Q: How does a nanobody cover a sheet whose exposed nonpolar and aromatic side chains lie among charged ones? The target is a single-stranded DNA-binding protein from Sphingobacteriaceae.

Target: MYSNTGLNKVILVGYITREPRLHTYKDNSQQLVFTITTNEIIRSNNGEIEHTENHHIKIDTNHSALKHITLKKGDMVYVQGKLQTTAHIDEQHIKRYKTEVVANAIEFFKSSLPESLVQDIPQ

Starting nanobody: QVQLVESGGGLVQAGGSLRLSCAASGRTDGIIAMGWFRQAPGKEREFVAVVIVINGRTDYAHSVKGRFTISRDNAKNTVYLQMNSLKPEDTAVYYCAVLQFLGDPGAKKYWGQGTQVTVSS

This is the structural model for those sequences.
């Protein structure tokens, strides 16, 4: 009677710490891949410590979120997407897991590229 | 949907201080980051400072680190830029910016109208 539903949403704000690169699949589809690094304070028995987390992001190169933008190392960006974990069997017959964020929205807060005056003019 | 109003700009002698304010109004839910940019005559707009709303972490452009401090009043949706040891090179129009998430298609960046800061030698 009732369908099962879930929510899979990731929101990240952080810095691109590795230059974005293209990954091409066997069917010639391409994804842009990059890393966002976030920093946070974690409380422990010894007080507060800084934790750095690296998030692996991928997005199809034809996705509308990439329209008219160029991502570079050092940019501070917002990324919205979902978690995706895939598995494969490696050369040593061990099952390996990789967790990535599949992005569907990207927005800059800090960019190393010149900003468009029309797009940036407040209304 | 958010509206941003900067204030606190003006004329100040080198070495002096100013405090800029940016009040967010209208649709103010979903603000993720607040910050300041500036644009000097004939130059591109450049990043100055940011605060991440949920955890309070800040970052600064190298040229202002140690002289400028960004802070936020959680209750009033207001961000401040305390500018100390001002130099003529800090002369610019200062813009408030926020990154706001209100749902699909995701977050967007919104700008204020700007406030002029002029630092005389």
């Amino acid at each position: 009677m009732y369908s099962n539903t879930g929510l899979n949403k990731v929101i990240l704000v952080g810095y691109i710490t590795r230059e974005p690169r293209l990954h091409t699949y066997k069917d010639n589809s391409q994804q842009l891949v990059f890393t966002i690094t976030t920093n946070e304070i974690i409380r422990s028995n010894n007080g507060e410590i800084e934790h750095t987390e690296n998030h692996h992001i991928k997005i199809d190169t034809n996705h509308s979120a990439l329209k008219h933008i160029t991502l570079k190392k050092g940019d501070m960006v917002y990324v919205q997407g979902k978690l995706q974990t895939t598995a494969h069997i490696d050369e040593q017959h061990i099952k390996r897991y990789k967790t990535e964020v599949v992005a569907n929205a990207i927005e800059f807060f800090k960019s190393s590229l010149p900003e468009s005056l029309v797009q940036d003019i407040p209304q | 949907q958010v509206q941003l109003v900067e204030s606190g700009g003006g004329l100040v002698q080198a070495g002096g201080s100013l405090r800029l304010s940016c009040a967010a109004s209208g649709r103010t839910d979903g603000i993720i980051a607040m910050g300041w940019f500036r644009q000097a005559p004939g130059k591109e707009r450049e990043f100055v400072a940011v605060v991440i709303v949920i955890n309070g972490r800040t970052d600064y452009a190298h040229s202002v680190k140690g002289r400028f401090t960004i802070s936020r009043d959680n209750a009033k949706n207001t961000v401040y830029l305390q500018m100390n040891s001002l130099k003529p090179e800090d002369t610019a129009v200062y813009y408030c910016a926020v990154l706001q998430f209100l749902g699909d298609p995701g977050a967007k960046k919104y700008w204020g109208q700007g406030t002029q800061v002029t630092v005389s030698s």

A: It has to bury the nonpolar surface while leaving polar groups with partners or water. All structures and binding outcomes here are computed, not measured. Each mutant alters the binder and is compared with the incumbent, the best design so far.

Q: D59 in CDR2 rests against and hydrogen-bonds to target Y15, and forms a salt bridge with target K110. Is D59->F expected to keep, gain or lose binding?

A: Likely to lose binding, heavily. No reliable pose emerges, plausibly because phenylalanine can make neither polar interaction.

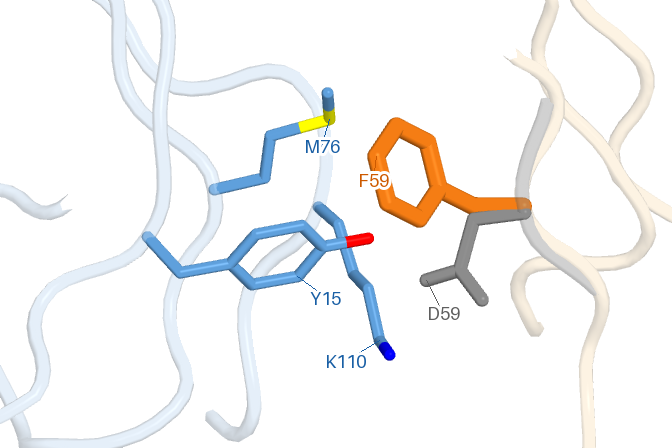
D59->F overlaid on the earlier pose, with the old side chain gray, the new orange, and target Y15, M76 and K110 blue. The close-ups each come from a single predicted structure, whose polar contacts are dashed; the text goes by what most predictions agree on, which may be fewer bonds.

Q: M34 in CDR1 grazes target F109. Does M34->I enhance binding?

A: No, predicted binding is about the same, so the incumbent stays. Isoleucine is equally peripheral, which probably explains the tolerance.

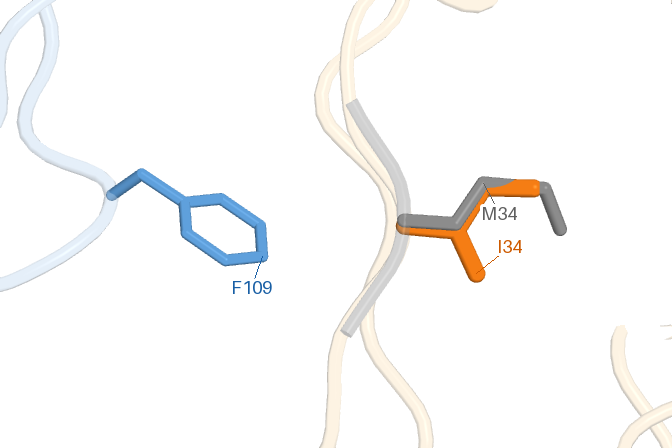
M34->I with target F109.

Q: Neighboring G35 also skims target F109. Does G35->R reduce affinity?

A: Yes, predicted affinity falls. Arginine meets target F109 and pairs with target E107, but the pose shifts. Despite other new contacts, binder I32, F37 and R57 lose target V13, F109 and E50, respectively. Making room apparently costs more than it earns.

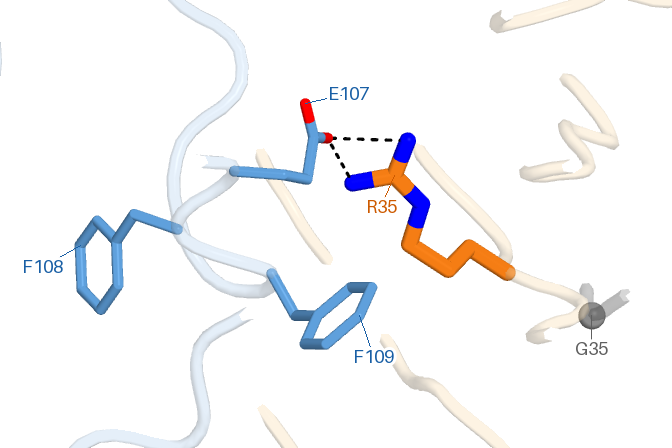
G35->R with target E107, F108 and F109.

Q: I54 in CDR2 has no lasting target contact. Does I54->E weaken or strengthen the grip?

A: It greatly strengthens the predicted grip, and this mutant becomes the incumbent. Glutamate finds no steady partner either, so contacts do not explain the gain.

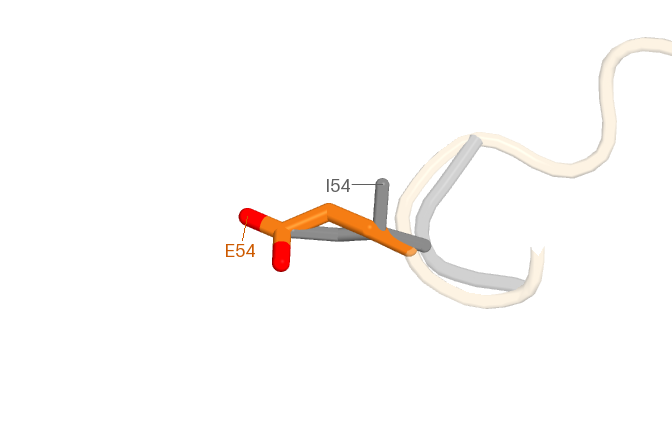
I54->E, with no target residue close enough to show.

Q: In CDR2, V50 touches target M76 and F109, and I52 touches that same methionine. Is V50->M with I52->V neutral?

A: No, it is predicted to be detrimental. M50 keeps both partners, but V52 hardly reaches target M76. That loosening may outweigh contacts gained elsewhere, though either mutation could be responsible.

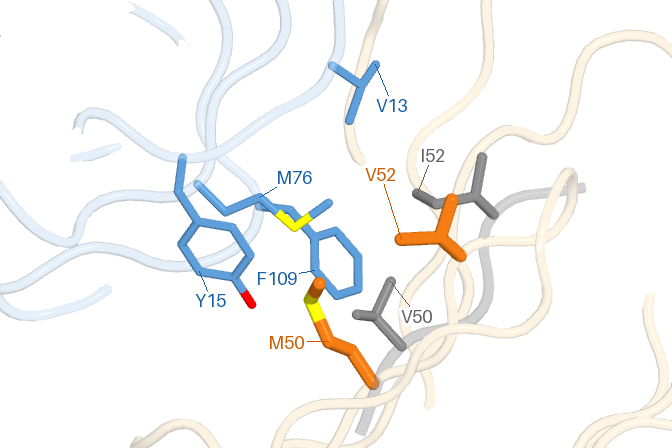
V50->M and I52->V with target V13, Y15, M76 and F109.

Q: I32 in CDR1 lies against target V13 and Y78, while V98 in CDR3 brushes target F109. What is expected from I32->L with V98->L?

A: Probably improved binding, and both join E54 in the incumbent. The leucines retain those contacts, while binder L99 gains target V13 and binder F101 gains target Y78. The hydrophobic cluster may settle better, but neither mutation alone can be credited with the predicted gain.

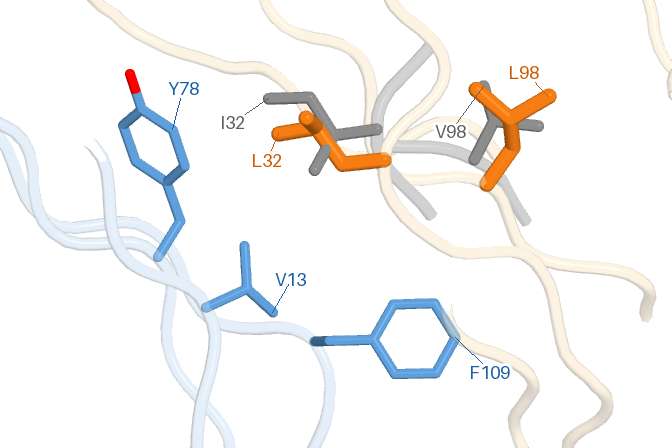
I32->L and V98->L with target V13, Y78 and F109.

Q: I52 contacts target M76, and G106 in CDR3 skims target Y78, Q80 and A105. Should I52->L with G106->L keep, gain or lose binding?

A: It is expected to lose a great deal. L52 still meets target M76, and L106 grazes only target A105. Such small contact changes explain little, though the loop may need glycine's flexibility.

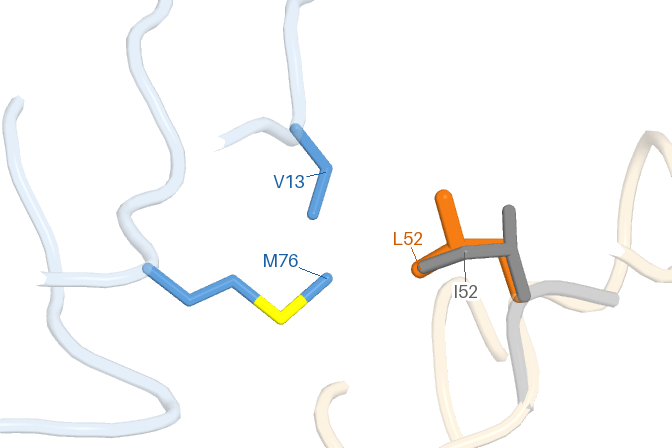
I52->L with target V13 and M76.

Q: V50 sits against target M76 and F109. Does V50->I enhance binding?

A: No, it reduces predicted binding. Isoleucine keeps both contacts, but binder A33 loses target F109 and binder I52 loses target M76. Extra bulk may crowd this spot, which also fits the earlier methionine mutant.

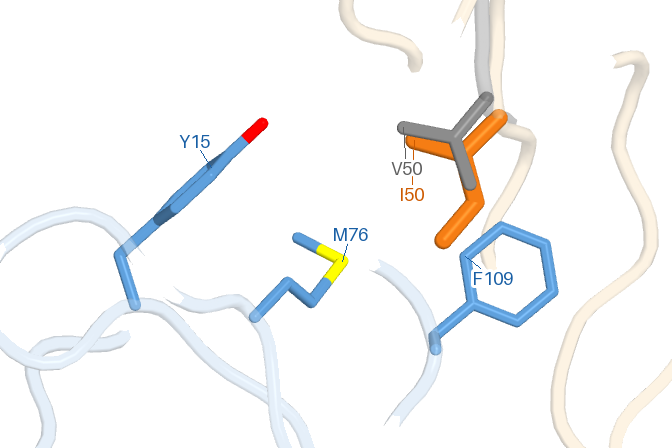
V50->I with target Y15, M76 and F109.

Q: I52 touches target M76, and D59 hydrogen-bonds to target Y15. Does I52->T with D59->W reduce affinity?

A: Yes, predicted affinity drops sharply, leaving no dependable pose. This echoes the earlier aromatic at binder position 59, although the polar threonine may contribute.

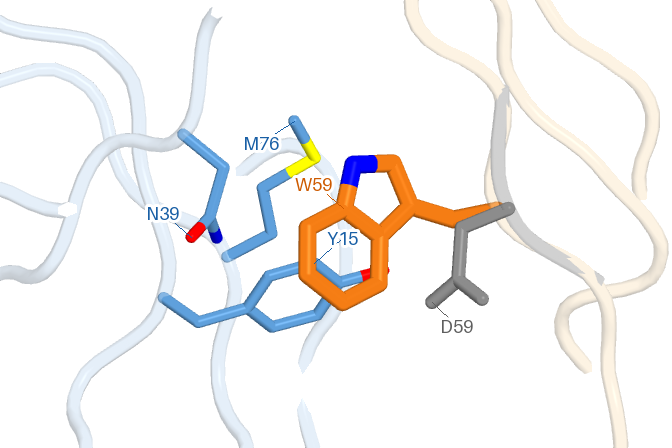
D59->W overlaid on the earlier pose, with target Y15, N39 and M76.

Q: L32 covers target V13 and Y78. Does L32->E weaken or strengthen the grip?

A: It greatly weakens the predicted grip. Glutamate retains target Y78, but both it and binder L99 lose target V13. Binder R57 gains target N39 and E40 without making up the loss. A carboxylate is probably costly to bury on the nonpolar patch that leucine covers.

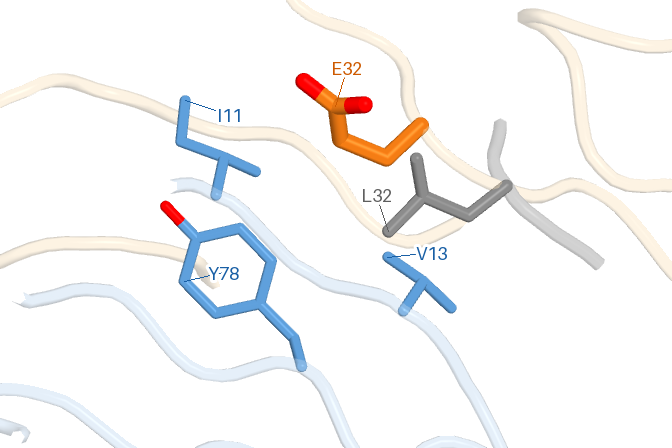
L32->E with target I11, V13 and Y78.

Q: A33 in CDR1 rests on target F109. Is A33->L neutral?

A: No, it is predicted to be detrimental. Leucine adds target M76, but binder L32 and L99 both lose target V13, suggesting that it props its neighbors away.

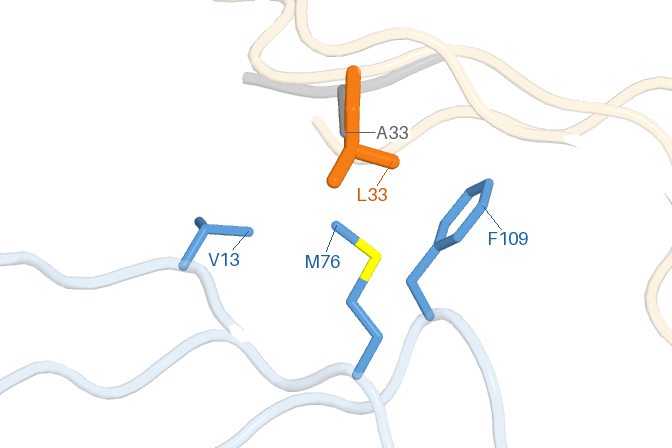
A33->L with target V13, M76 and F109.

Q: R57 in CDR2 touches target I41 and pairs with target E50, while A107 in CDR3 meets target Y78. What is expected from R57->N with A107->V?

A: Much diminished binding is expected. N57 hydrogen-bonds to the backbone of target N39, and V107 adds target E107. However, the salt bridge disappears and binder L99 loses target V13 and F109. Either loss could matter.

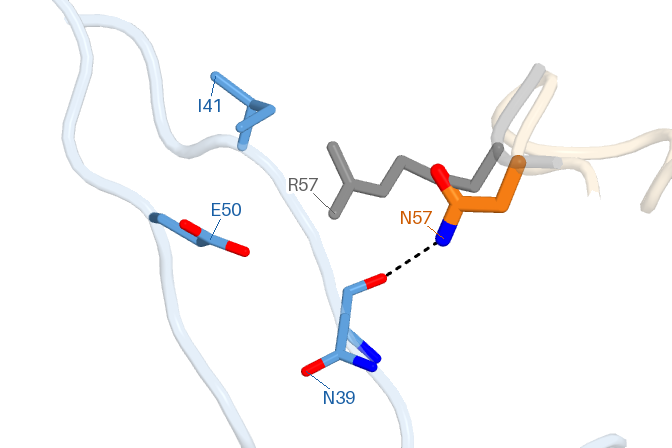
R57->N with target N39, I41 and E50.

Q: L32 and A107 share target Y78, and L32 also touches target V13. Should L32->Y with A107->L keep, gain or lose binding?

A: A severe loss is predicted, with no trustworthy pose. Two larger side chains may overcrowd the same target tyrosine.

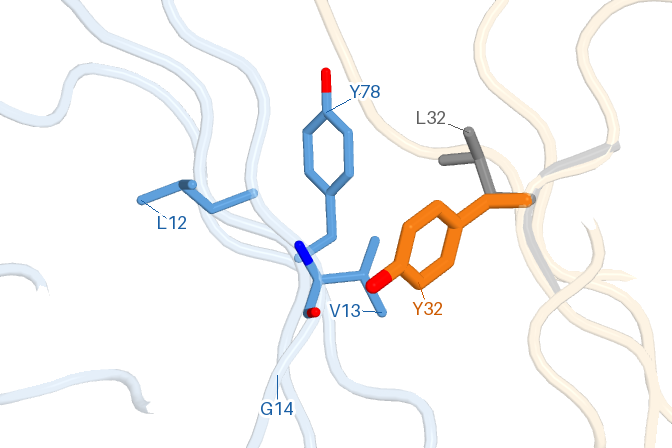
L32->Y overlaid on the earlier pose, with target V13 and Y78.

Q: L99 in CDR3 spans target V13, Y78, E107 and F109, and binder A107 touches that tyrosine too. Does L99->K with A107->L enhance binding?

A: No, predicted binding falls steeply, and the pose is uncertain. Burying lysine's charge is a plausible cause, but A107->L could also be responsible.

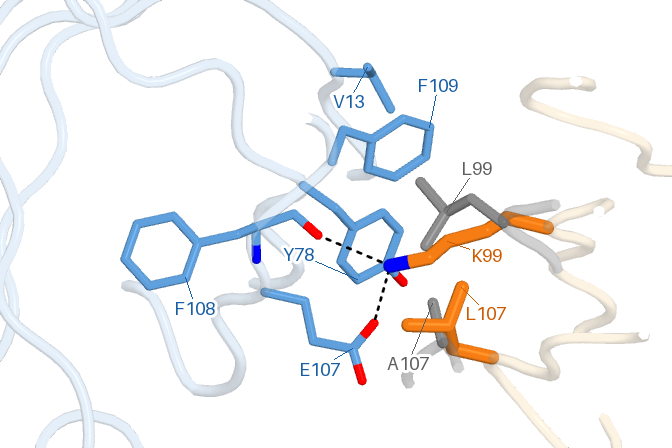
L99->K and A107->L with target V13, Y78, E107 and F109.

Q: Does L32->F alone, at the contact with target V13 and Y78, reduce affinity?

A: Yes, predicted affinity falls greatly, without a settled pose. Hydrophobicity seems insufficient here, since a ring probably fits worse than a branched aliphatic chain.

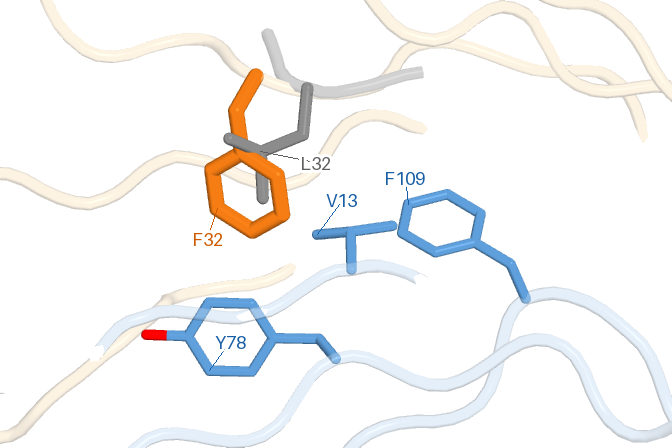
L32->F with target V13, Y78 and F109.

Q: G35 only brushes target F109. Does G35->D weaken or strengthen the grip?

A: It weakens the predicted grip drastically, and no convincing pose remains. Aspartate may be both crowded and deprived of water beside the ring.

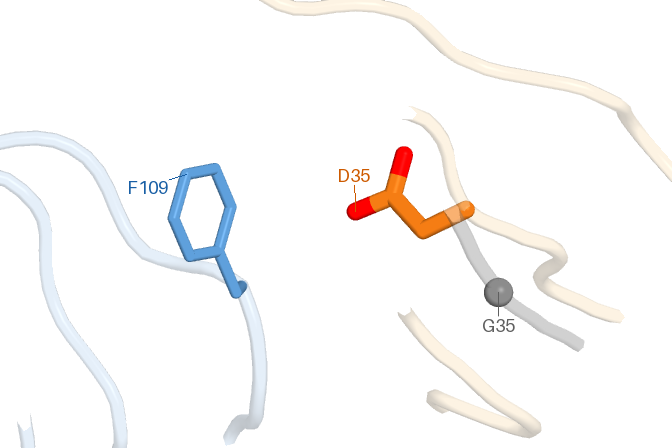
G35->D with target F109.

Q: G35 skims target F109, and N55 in CDR2 skims target N39 and E40. Is G35->F with N55->F neutral?

A: No, it is predicted to be highly detrimental, with no reliable pose. Limited room at position 35 would fit all three replacements, though N55->F may share the blame.

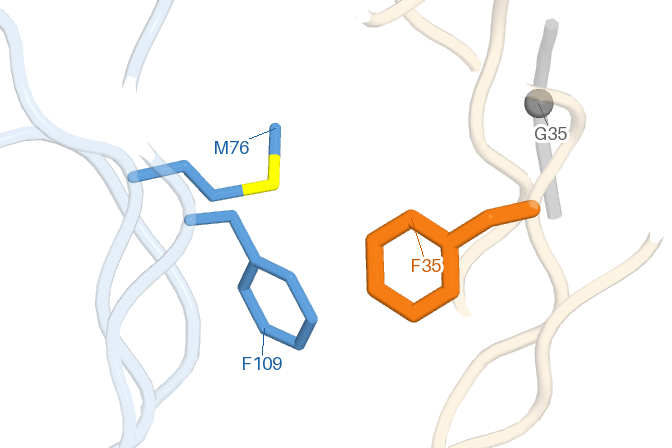
G35->F with target M76 and F109.

Q: Which design is best overall?

A: The incumbent carrying I32->L, I54->E and V98->L. It is predicted to bind far better than the start, with a confidently modelled interface.

Final nanobody: QVQLVESGGGLVQAGGSLRLSCAASGRTDGILAMGWFRQAPGKEREFVAVVIVENGRTDYAHSVKGRFTISRDNAKNTVYLQMNSLKPEDTAVYYCALLQFLGDPGAKKYWGQGTQVTVSS

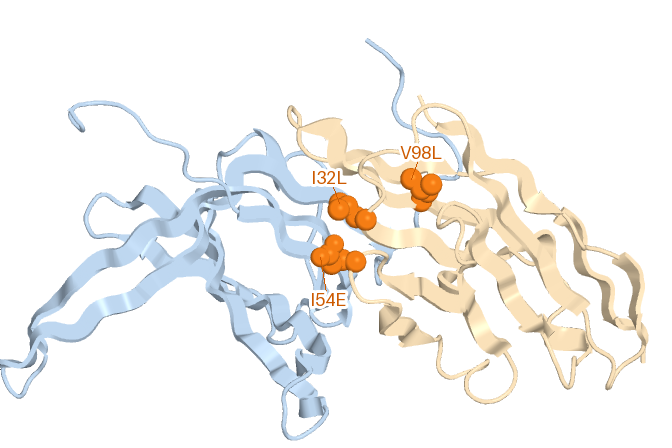
The final complex, with the target pale blue, the binder pale orange and the changed side chains as orange spheres.

Q: What does this target want from a binder?

A: The predictions favor closely fitted nonpolar side chains. Binder L32, L99, F101 and A107 cover the patch formed by target I11, V13 and Y78, while binder A33, F37, V50, I52 and A97 gather around target M76 and F109. At the polar rim, the favored design pairs binder D59, R57 and K109 with target Y15, E50 and E115, respectively. Binder E54 is favored too, for reasons the contacts leave open.

On the binder, the predictions argue against rings or negative charge at 32, aromatics at 59, extra bulk at 33 or 50, and replacing G35. They favor preserving the shared hydrophobic fit over adding a contact that displaces its neighbors.